# Editing a minibinder against 2-amino-4-hydroxy-6-hydroxymethyldihydropteridine diphosphokinase

The target was bacterial 2-amino-4-hydroxy-6-hydroxymethyldihydropteridine diphosphokinase.

Target sequence: MPLVYLSLGSNLGERCDYLRRAITMLDEHYAIVAISSVYETAAWGKTDQPDFLNLVLALETPVDPITLLDTIQAIETELGRVRRERWGERTIDIDILFFGDQVIDQARLSVPHPRLWERAFVLKPLYEIAPTLSFRGRSIQQALADLPGQDVRYYAETATDC

Starting binder sequence: MDTEEIIRRGRNDQPIPFFRFKFNLKRFKKRSGLSDEEAKARLSAYLDEYEAGAEQFYAEKLAGGELSADEVALLRSKAREDLAEKRKELQ

Backbone model:
């Protein structure tokens, strides 16, 4: 059954609050089906930055992928997305992982997200809510099992309660 | 040992599939624009696919010894209870 999967991340300020607010804004537009637990991982590129909190959610929508991307970017702007460096701190970062079975390769959007397969902070929460998910014969379960150990820790059951 | 402890322990190594569903039929229909019949069919398919994946996970962990028979029984019982509740919403 094709769904749309999003990855949400925050490593600046009240991280759980930013995740919760992003989920609320998405829910105003789309049919959310499932939301993973919250996981914590070390910031990429700089060891002195706060750890990221990450989750994955599934939603259904009649809109096209570019319309979804425009809404995502508006949410990120509303929540004050801040980037001072390439690997810097983020109040919120929202990525499209999958859009059903579609393959999209445009200047603004690549789907499936090209880096999802190497990121345990995506694969762990994604597996939690979609244990049978595969894309073109590549299963999320197998990708997670094959990934070298990455320090991704359970943080909280929901963004509301952390 | 209870279900929440089993899930929490597994989350630190490999996430255990468990019910994270955030839908109800009325809200899903409103946001998706689907008819009643289409929305019920779509949500039933999600629950069926999830049930199959969770059961596959439990069977694999039991066979590999990573979860005990008692632990799997607790997870299956919780899954059955939660699925029955959500499926009743779709009737």
């Amino acid at each position: 059954m094709p769904l749309v999967y999003l990855s949400l991340g925050s490593n600046l300020g009240e991280r759980c609050d930013y995740l919760r607010r992003a989920i609320t804004m998405l829910d105003e537009h789309y049919a959310i089906v499932a939301i993973s637990s919250v996981y914590e991982t070390a910031a990429w590129g700089k060891t002195d930055q706060p750890d990221f909190l990450n989750l994955v959610l599934a939603l259904e929508t009649p809109v096209d992928p570019i319309t979804l991307l425009d809404t995502i970017q508006a949410i990120e702007t509303e929540l004050g997305r801040v980037r001072r460096e390439r690997w810097g701190e983020r109040t919120i970062d929202i990525d499209i992982l999958f859009f059903g079975d579609q393959v999209i390769d445009q200047a603004r959007l690549s789907v499936p997200h090209p880096r999802l397969w190497e990121r345990a902070f995506v694969l762990k929460p994604l597996y939690e809510i979609a244990p049978t998910l595969s894309f073109r014969g590549r299963s999320i379960q197998q990708a997670l099992a094959d990934l070298p150990g990455q320090d991704v820790r359970y943080y909280a059951e929901t963004a509301t309660d952390c | 040992m209870d279900t929440e402890e089993i899930i929490r322990r597994g989350r630190n190594d490999q996430p255990i599939p468990f019910f994270r569903f955030k839908f109800n039929l009325k809200r899903f229909k409103k946001r998706s624009g689907l008819s009643d019949e289409e929305a019920k069919a779509r949500l039933s398919a999600y629950l069926d696919e999830y049930e199959a994946g969770a059961e596959q996970f439990y069977a694999e962990k039991l066979a590999g010894g990573e979860l005990s028979a008692d632990e799997v029984a607790l997870l299956r019982s919780k899954a059955r209870e939660d699925l029955a509740e959500k499926r009743k919403e779709l009737q």

Nothing was measured in the laboratory: all structures were predicted, and each effect was judged by calculation from the modelled interface.

## R31D

The edit R31D, in binder helix 2, was predicted to impair binding. Arginine had hydrogen-bonded to the backbone of target D27 and rested against target E28, Y30 and A31, whereas aspartate met only target M1. A short, negative side chain was probably a poor match for this acidic stretch. The starting design remained the parent sequence.

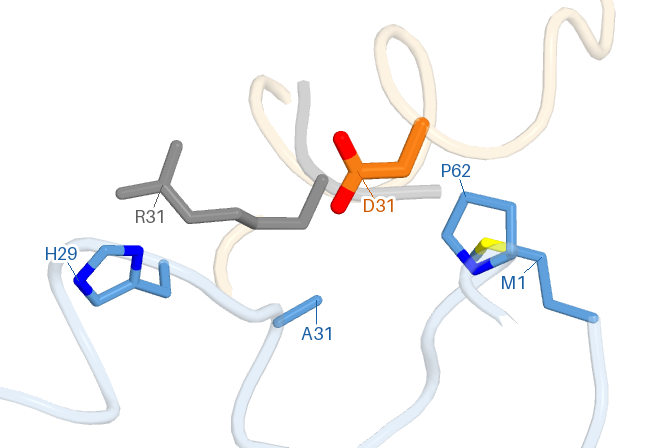
R31D near target M1, H29, A31 and P62, with the old binder overlaid on the new pose, the old side chain gray, the new one orange and target residues blue. Here and below, any dashes link polar atoms that lie close in one sampled model; only those that persist from model to model count as bonds in the text.

## Y50M

With Y50M in helix 3, predicted binding was improved. Methionine lay against target I129 and P131, as tyrosine had, and its flexible chain may have fitted this nonpolar patch more comfortably. Elsewhere, binder E49 gained a hydrogen bond to target T132, while binder R20 reached target T158 but lost its backbone hydrogen bond with target I35. This variant became the parent sequence.

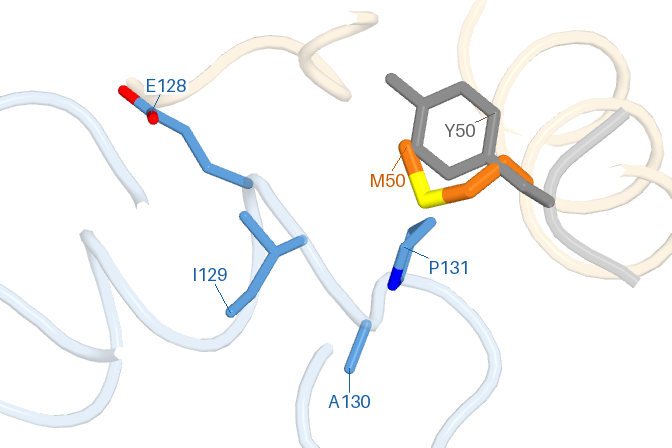
Y50M beside target E128, I129, A130 and P131.

## P17S, R27Y, Y46R and F57Y

The variant carrying P17S, R27Y, Y46R and F57Y scored far below the parent sequence and was discarded. Binder P17, in the loop, and F57, in helix 3, had both touched target Y127. Binder R27 had formed a salt bridge with target D27, and binder Y46 had covered target L3, V33 and A34. A charge on that nonpolar surface was plausibly costly, but the complex could not be modelled reliably, and no edit could be singled out.

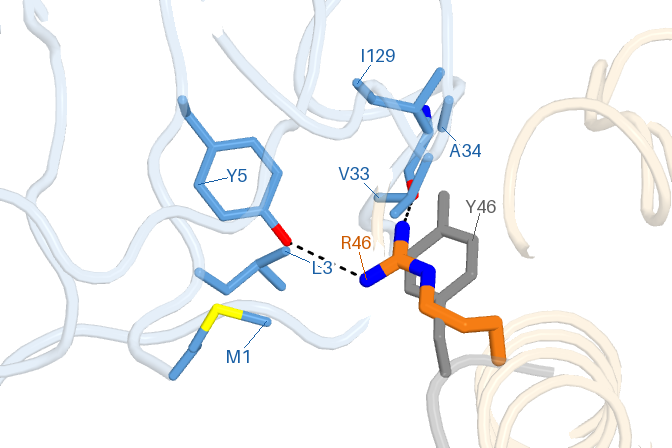
Y46R with target M1, L3, Y5, V33, A34 and I129.

## P15S, I16T, R42E and Y46L

Together, P15S, I16T, R42E and Y46L were strongly disfavored by the calculation and were not kept. In the binder loop, P15 had rested on target K124, Y127 and L144, while I16 only grazed target E128. In helix 3, R42E put an acid where arginine had paired with target E60, and Y46L removed a ring and its hydroxyl. Repulsion and lost packing were both possible causes, but the binder's placement was too uncertain to tell.

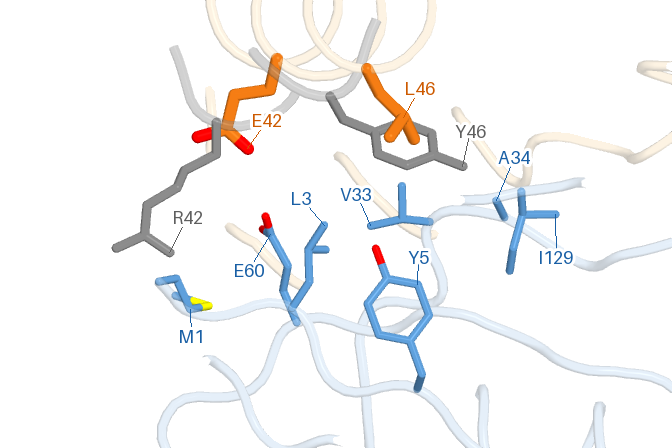
Y46L and R42E with target M1, L3, Y5, V33, A34, E60 and I129.

## F18V, F21Q, L43V and E60I

The binder edits F18V, F21Q, L43V and E60I reduced predicted binding, so the parent sequence stayed. In the loop, V18 still touched target E128 but lacked the backbone hydrogen bond that F18 had made with it. In helix 3, the shorter V43 no longer reached target V33. Binder P15 also left target Y127 and L144. These losses apparently outweighed gains that included a hydrogen bond from binder Q21 to the backbone of target I35 and contact between binder I60 and target Q141.

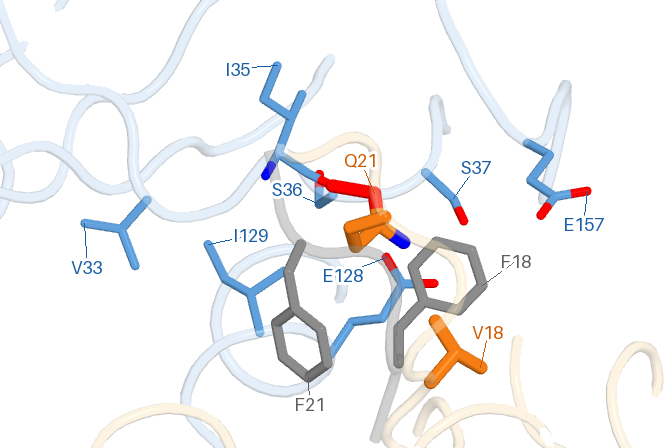
F18V and F21Q among target V33, I35, S36, S37, E128, I129 and E157.

## Y46W

For Y46W alone, the predicted effect was strongly negative, and the edit was dropped. This helix 3 tyrosine had lain across target L3, V33 and A34 while hydrogen-bonding to the backbone of target I129. Tryptophan kept the nonpolar contacts and added target Y5, but the hydrogen bond disappeared, and binder F23 came away from target V33. A larger ring seemed to be no substitute for a well-placed hydroxyl.

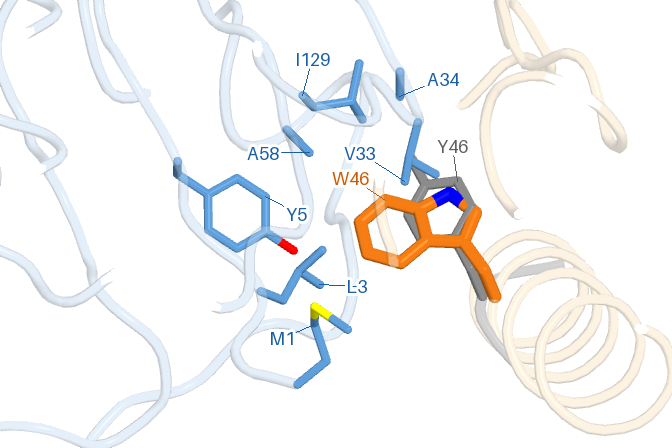
Y46W among target M1, L3, Y5, V33, A34, A58 and I129.

## R11Q, P15I, R20Q and F57P

Combining R11Q, P15I, R20Q and F57P was predicted to impair binding severely, and none was retained. In helix 1, Q11 stayed against target Y154 without arginine's hydrogen bond. In the loop, I15 made no lasting contact, and neutral Q20 traded a salt bridge with target E157 for a hydrogen bond to target S37. Binder P57 hardly reached target Y127 and may have distorted helix 3. The loop's backbone bonds to target E128 and V33 were also lost, suggesting that the disturbance spread beyond the edited sites.

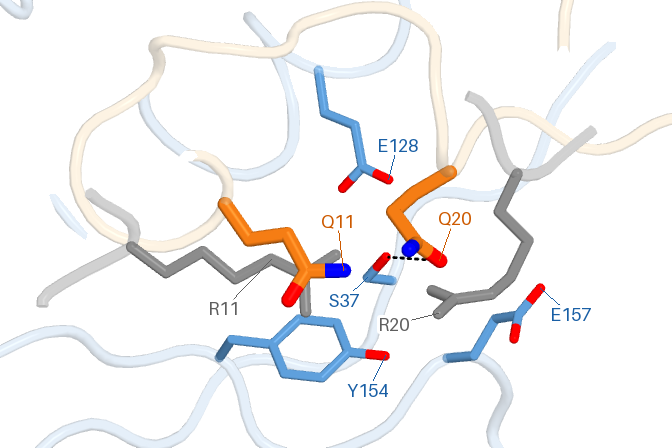
R20Q and R11Q near target S37, E128, Y154 and E157, with the old binder overlaid on the new pose.

## K22V and F23I

The neighboring loop edits K22V and F23I scored below the parent sequence and were set aside. Binder K22 had paired its backbone with target V33 and leaned on target A34 and I35; valine kept only the I35 contact. Binder I23 merely brushed target V33, where phenylalanine had sat firmly. Although both new residues were hydrophobic, their branching close to the main chain may have shifted the loop away from the target strand.

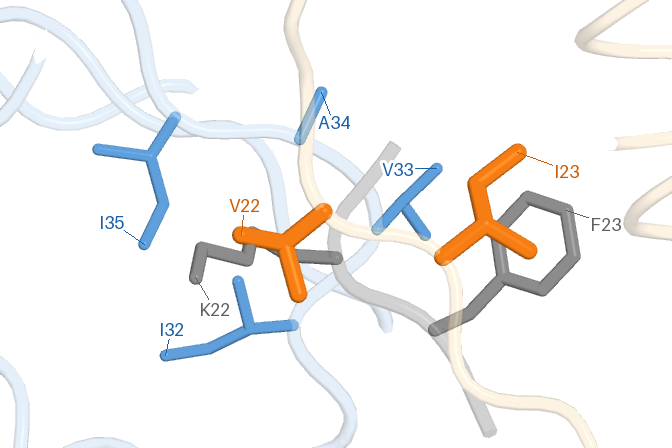
K22V and F23I alongside target I32, V33, A34 and I35.

## P15S and S32R

When P15S was paired with S32R, predicted binding was greatly reduced, and the parent sequence stood. In helix 2, R32 gained a salt bridge with target E60 and contact with target M1. Binder S15, however, lost proline's hold on target K124, Y127 and L144, and the backbone bond between binder K22 and target V33 was gone. Either edit could have been responsible, but the new salt bridge did not rescue the pair.

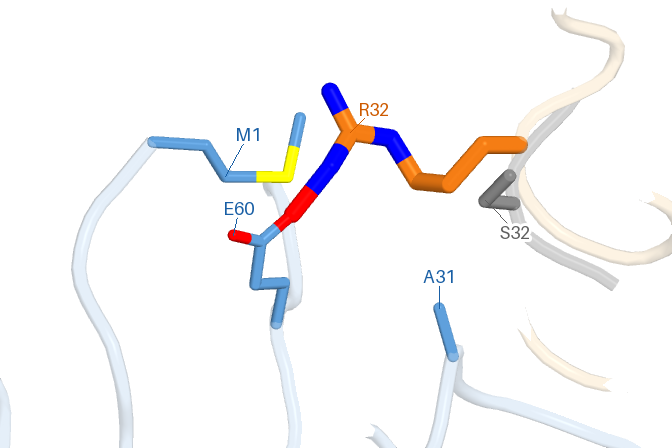
S32R near target M1, A31 and E60, with the old binder superimposed on the new pose.

## R31S

R31S was disfavored by the calculation and was not carried forward. Serine retained contact with target A31 but lost arginine's hydrogen bonds to the backbone of target D27 and E28, along with its contact with target Y30. Since aspartate had also fared poorly here, this neutral replacement suggested that repulsion was not the whole explanation: reach, positive charge or both probably mattered.

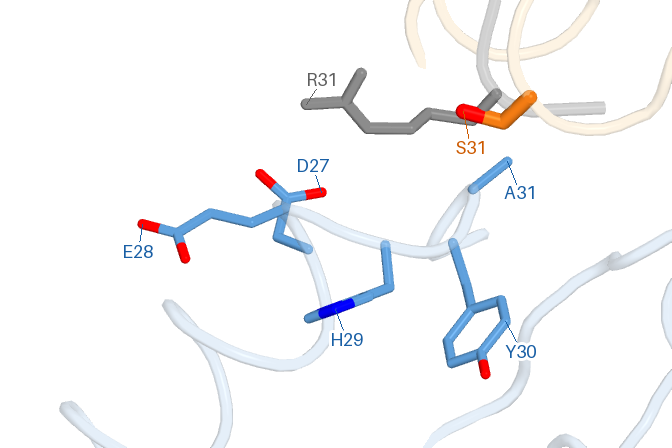
R31S beside target D27, E28, H29, Y30 and A31.

## Y46I

The Y46I variant scored far below the parent sequence and was rejected. Isoleucine touched target E60 instead of L3, V33 and A34, and its side chain could not hydrogen-bond to target I129. Binder P17 and F18 also lost their packing against target Y127 and E128, respectively, although new backbone bonds appeared elsewhere. Taken with Y46W, this implied that the site needed tyrosine's shape and hydroxyl as well as hydrophobicity.

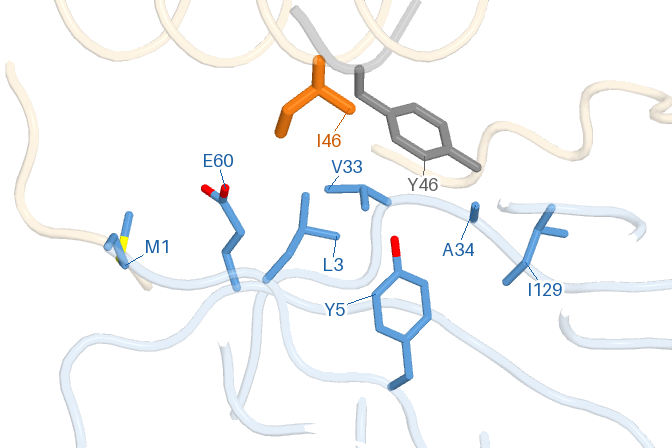
Y46I with target M1, L3, Y5, V33, A34, E60 and I129.

## P15D, F18I, R20W and E49M

The predicted effect of P15D, F18I, R20W and E49M was strongly negative, leaving the parent sequence in place. In the loop, D15 and I18 made only glancing contacts, and W20 touched target E157 without a charge to pair with it. In helix 3, M49 exchanged a hydrogen bond to target T132 for contact with target A130. The backbone bond from binder K22 to target V33 was again absent, consistent with a general loosening of the loop.

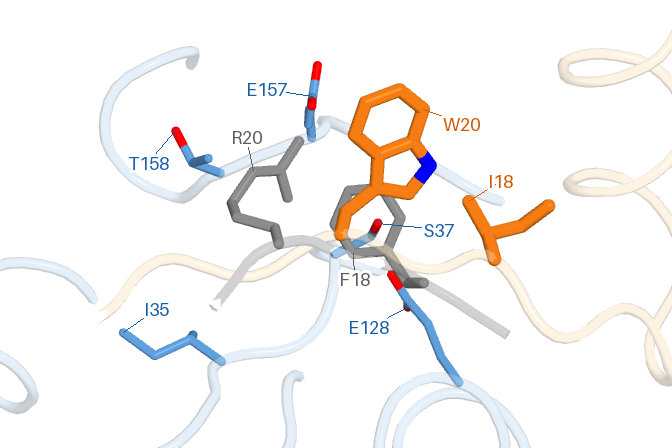
R20W and F18I near target I35, S37, E128, E157 and T158.

## I16S and S68N

I16S and S68N, both in binder loops, were predicted to impair binding and were not adopted. Position 16 skimmed target E128 before and after, and position 68 had no persistent contact in either form. Binder P15 lost touch with target L144, but the edited residues' own contacts did not explain the result.

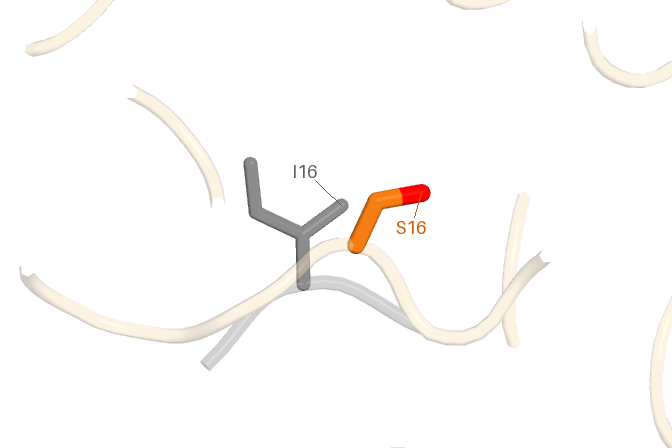
I16S, with no target residue near enough to be drawn.

## K22R, R31A, M50K and F57L

With K22R, R31A, M50K and F57L, predicted binding was sharply reduced, and the variant was discarded. R31A removed the side chain that had bonded to target D27 and E28, while M50K put a charge at a position facing nonpolar target I129 and P131. Binder K22 had lain along the target strand, and binder F57 against target Y127. No dependable model of the complex emerged, so the contribution of each edit remained unknown.

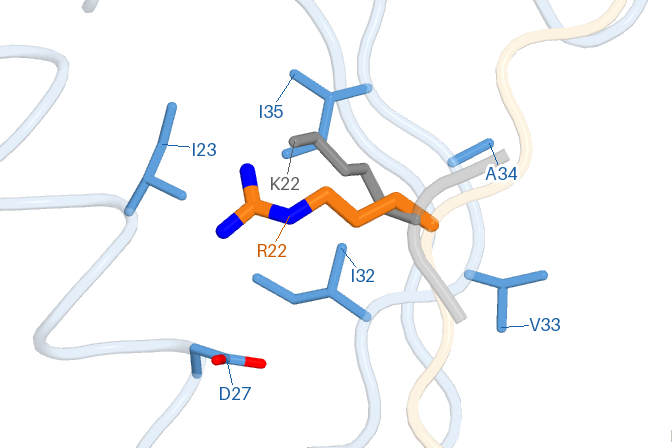
K22R with target I23, D27, I32, V33, A34 and I35.

## F18L and R20K

The loop edits F18L and R20K were favored by the calculation, and both entered the parent sequence. Binder L18 gave up phenylalanine's contact with target E157 but preserved the backbone bond with target E128. Binder K20 kept the salt bridge to target E157, settled against target I35 and S36, and regained the backbone bond with I35. The pair may have seated the loop better on the strand while preserving charge pairing, though neither edit was tested alone.

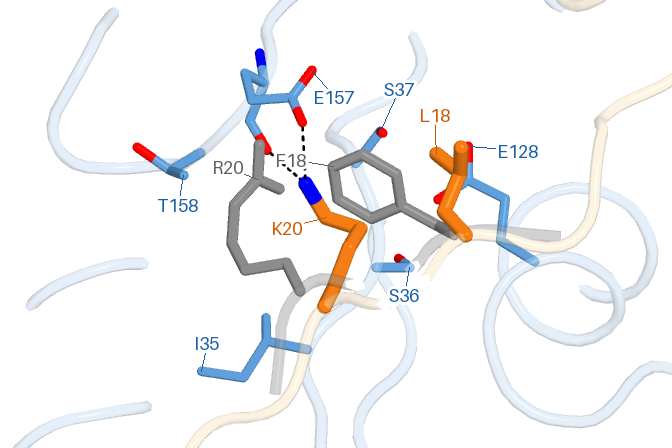
R20K and F18L among target I35, S36, S37, E128, E157 and T158.

## Q14F, P15A, R31K and S32T

The variant with Q14F, P15A, R31K and S32T scored above the parent sequence and replaced it. In helix 2, K31 maintained the hydrogen bond to the backbone of target D27 and added a salt bridge with that residue, while T32 touched the target only lightly. In the loop, F14 brushed target K124, and A15 kept only target Y127 among proline's partners. Binder R11 gained a backbone hydrogen bond to target K124, and binder K20 reached target I129. The added polar contacts may have helped, but no individual edit could be credited.

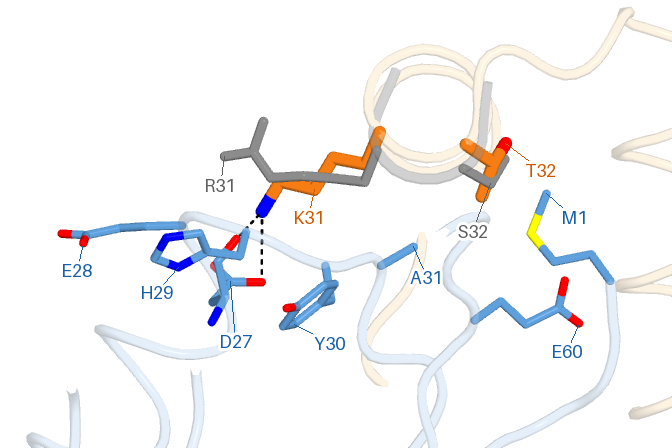
R31K and S32T with target M1, D27, E28, H29, Y30, A31 and E60.

## The final design

The best design carried Q14F, P15A, F18L, R20K, R31K, S32T and Y50M. It scored far above the starting design, and its interface was predicted with confidence.

Final binder sequence: MDTEEIIRRGRNDFAIPLFKFKFNLKRFKKKTGLSDEEAKARLSAYLDEMEAGAEQFYAEKLAGGELSADEVALLRSKAREDLAEKRKELQ

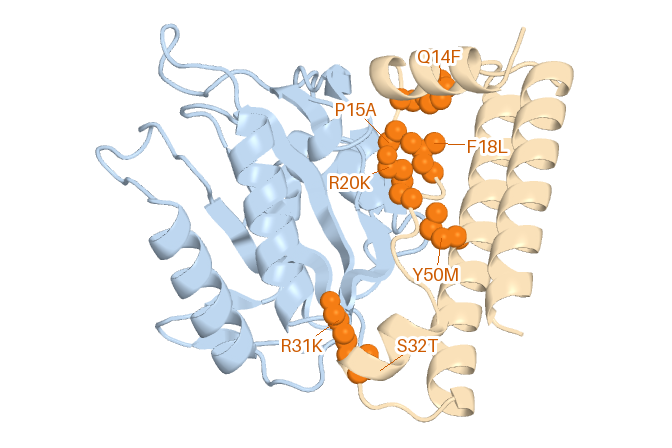
The whole final complex, with the target pale blue, the binder pale orange and side chains that differ from the start as orange spheres.

## What the predictions favored

The predictions favored a binder loop held by backbone hydrogen bonds, from positions 18, 20 and 22 to target E128, I35 and V33, respectively. Variants seen to lose the E128 or V33 bond were all disfavored, whereas the I35 bond did not track the outcome. The best arrangement used leucine at 18, lysine at 20 facing target E157, lysine at 22 and phenylalanine at 23. Valine or isoleucine at 18, 22 or 23, and neutral residues at 20, appeared only in disfavored combinations.

In helix 3, the clearest preference was for tyrosine at 46, which joined nonpolar packing to a hydrogen bond; both tryptophan and isoleucine carried large predicted penalties. Methionine was preferred to tyrosine at 50, against target I129 and P131. In helix 2, position 31 favored a long, positive side chain near target D27 over a short or acidic one.

Other preferences were less certain because they rested on grouped edits. Favored designs kept binder R11 against target Y154, binder R27 and R42 opposite target D27 and E60, and binder P17, F57 and either proline or alanine at 15 around target Y127. Overall, the calculations argued against putting charges on the nonpolar patches, or gaining side-chain contacts at the expense of the loop's backbone pairing.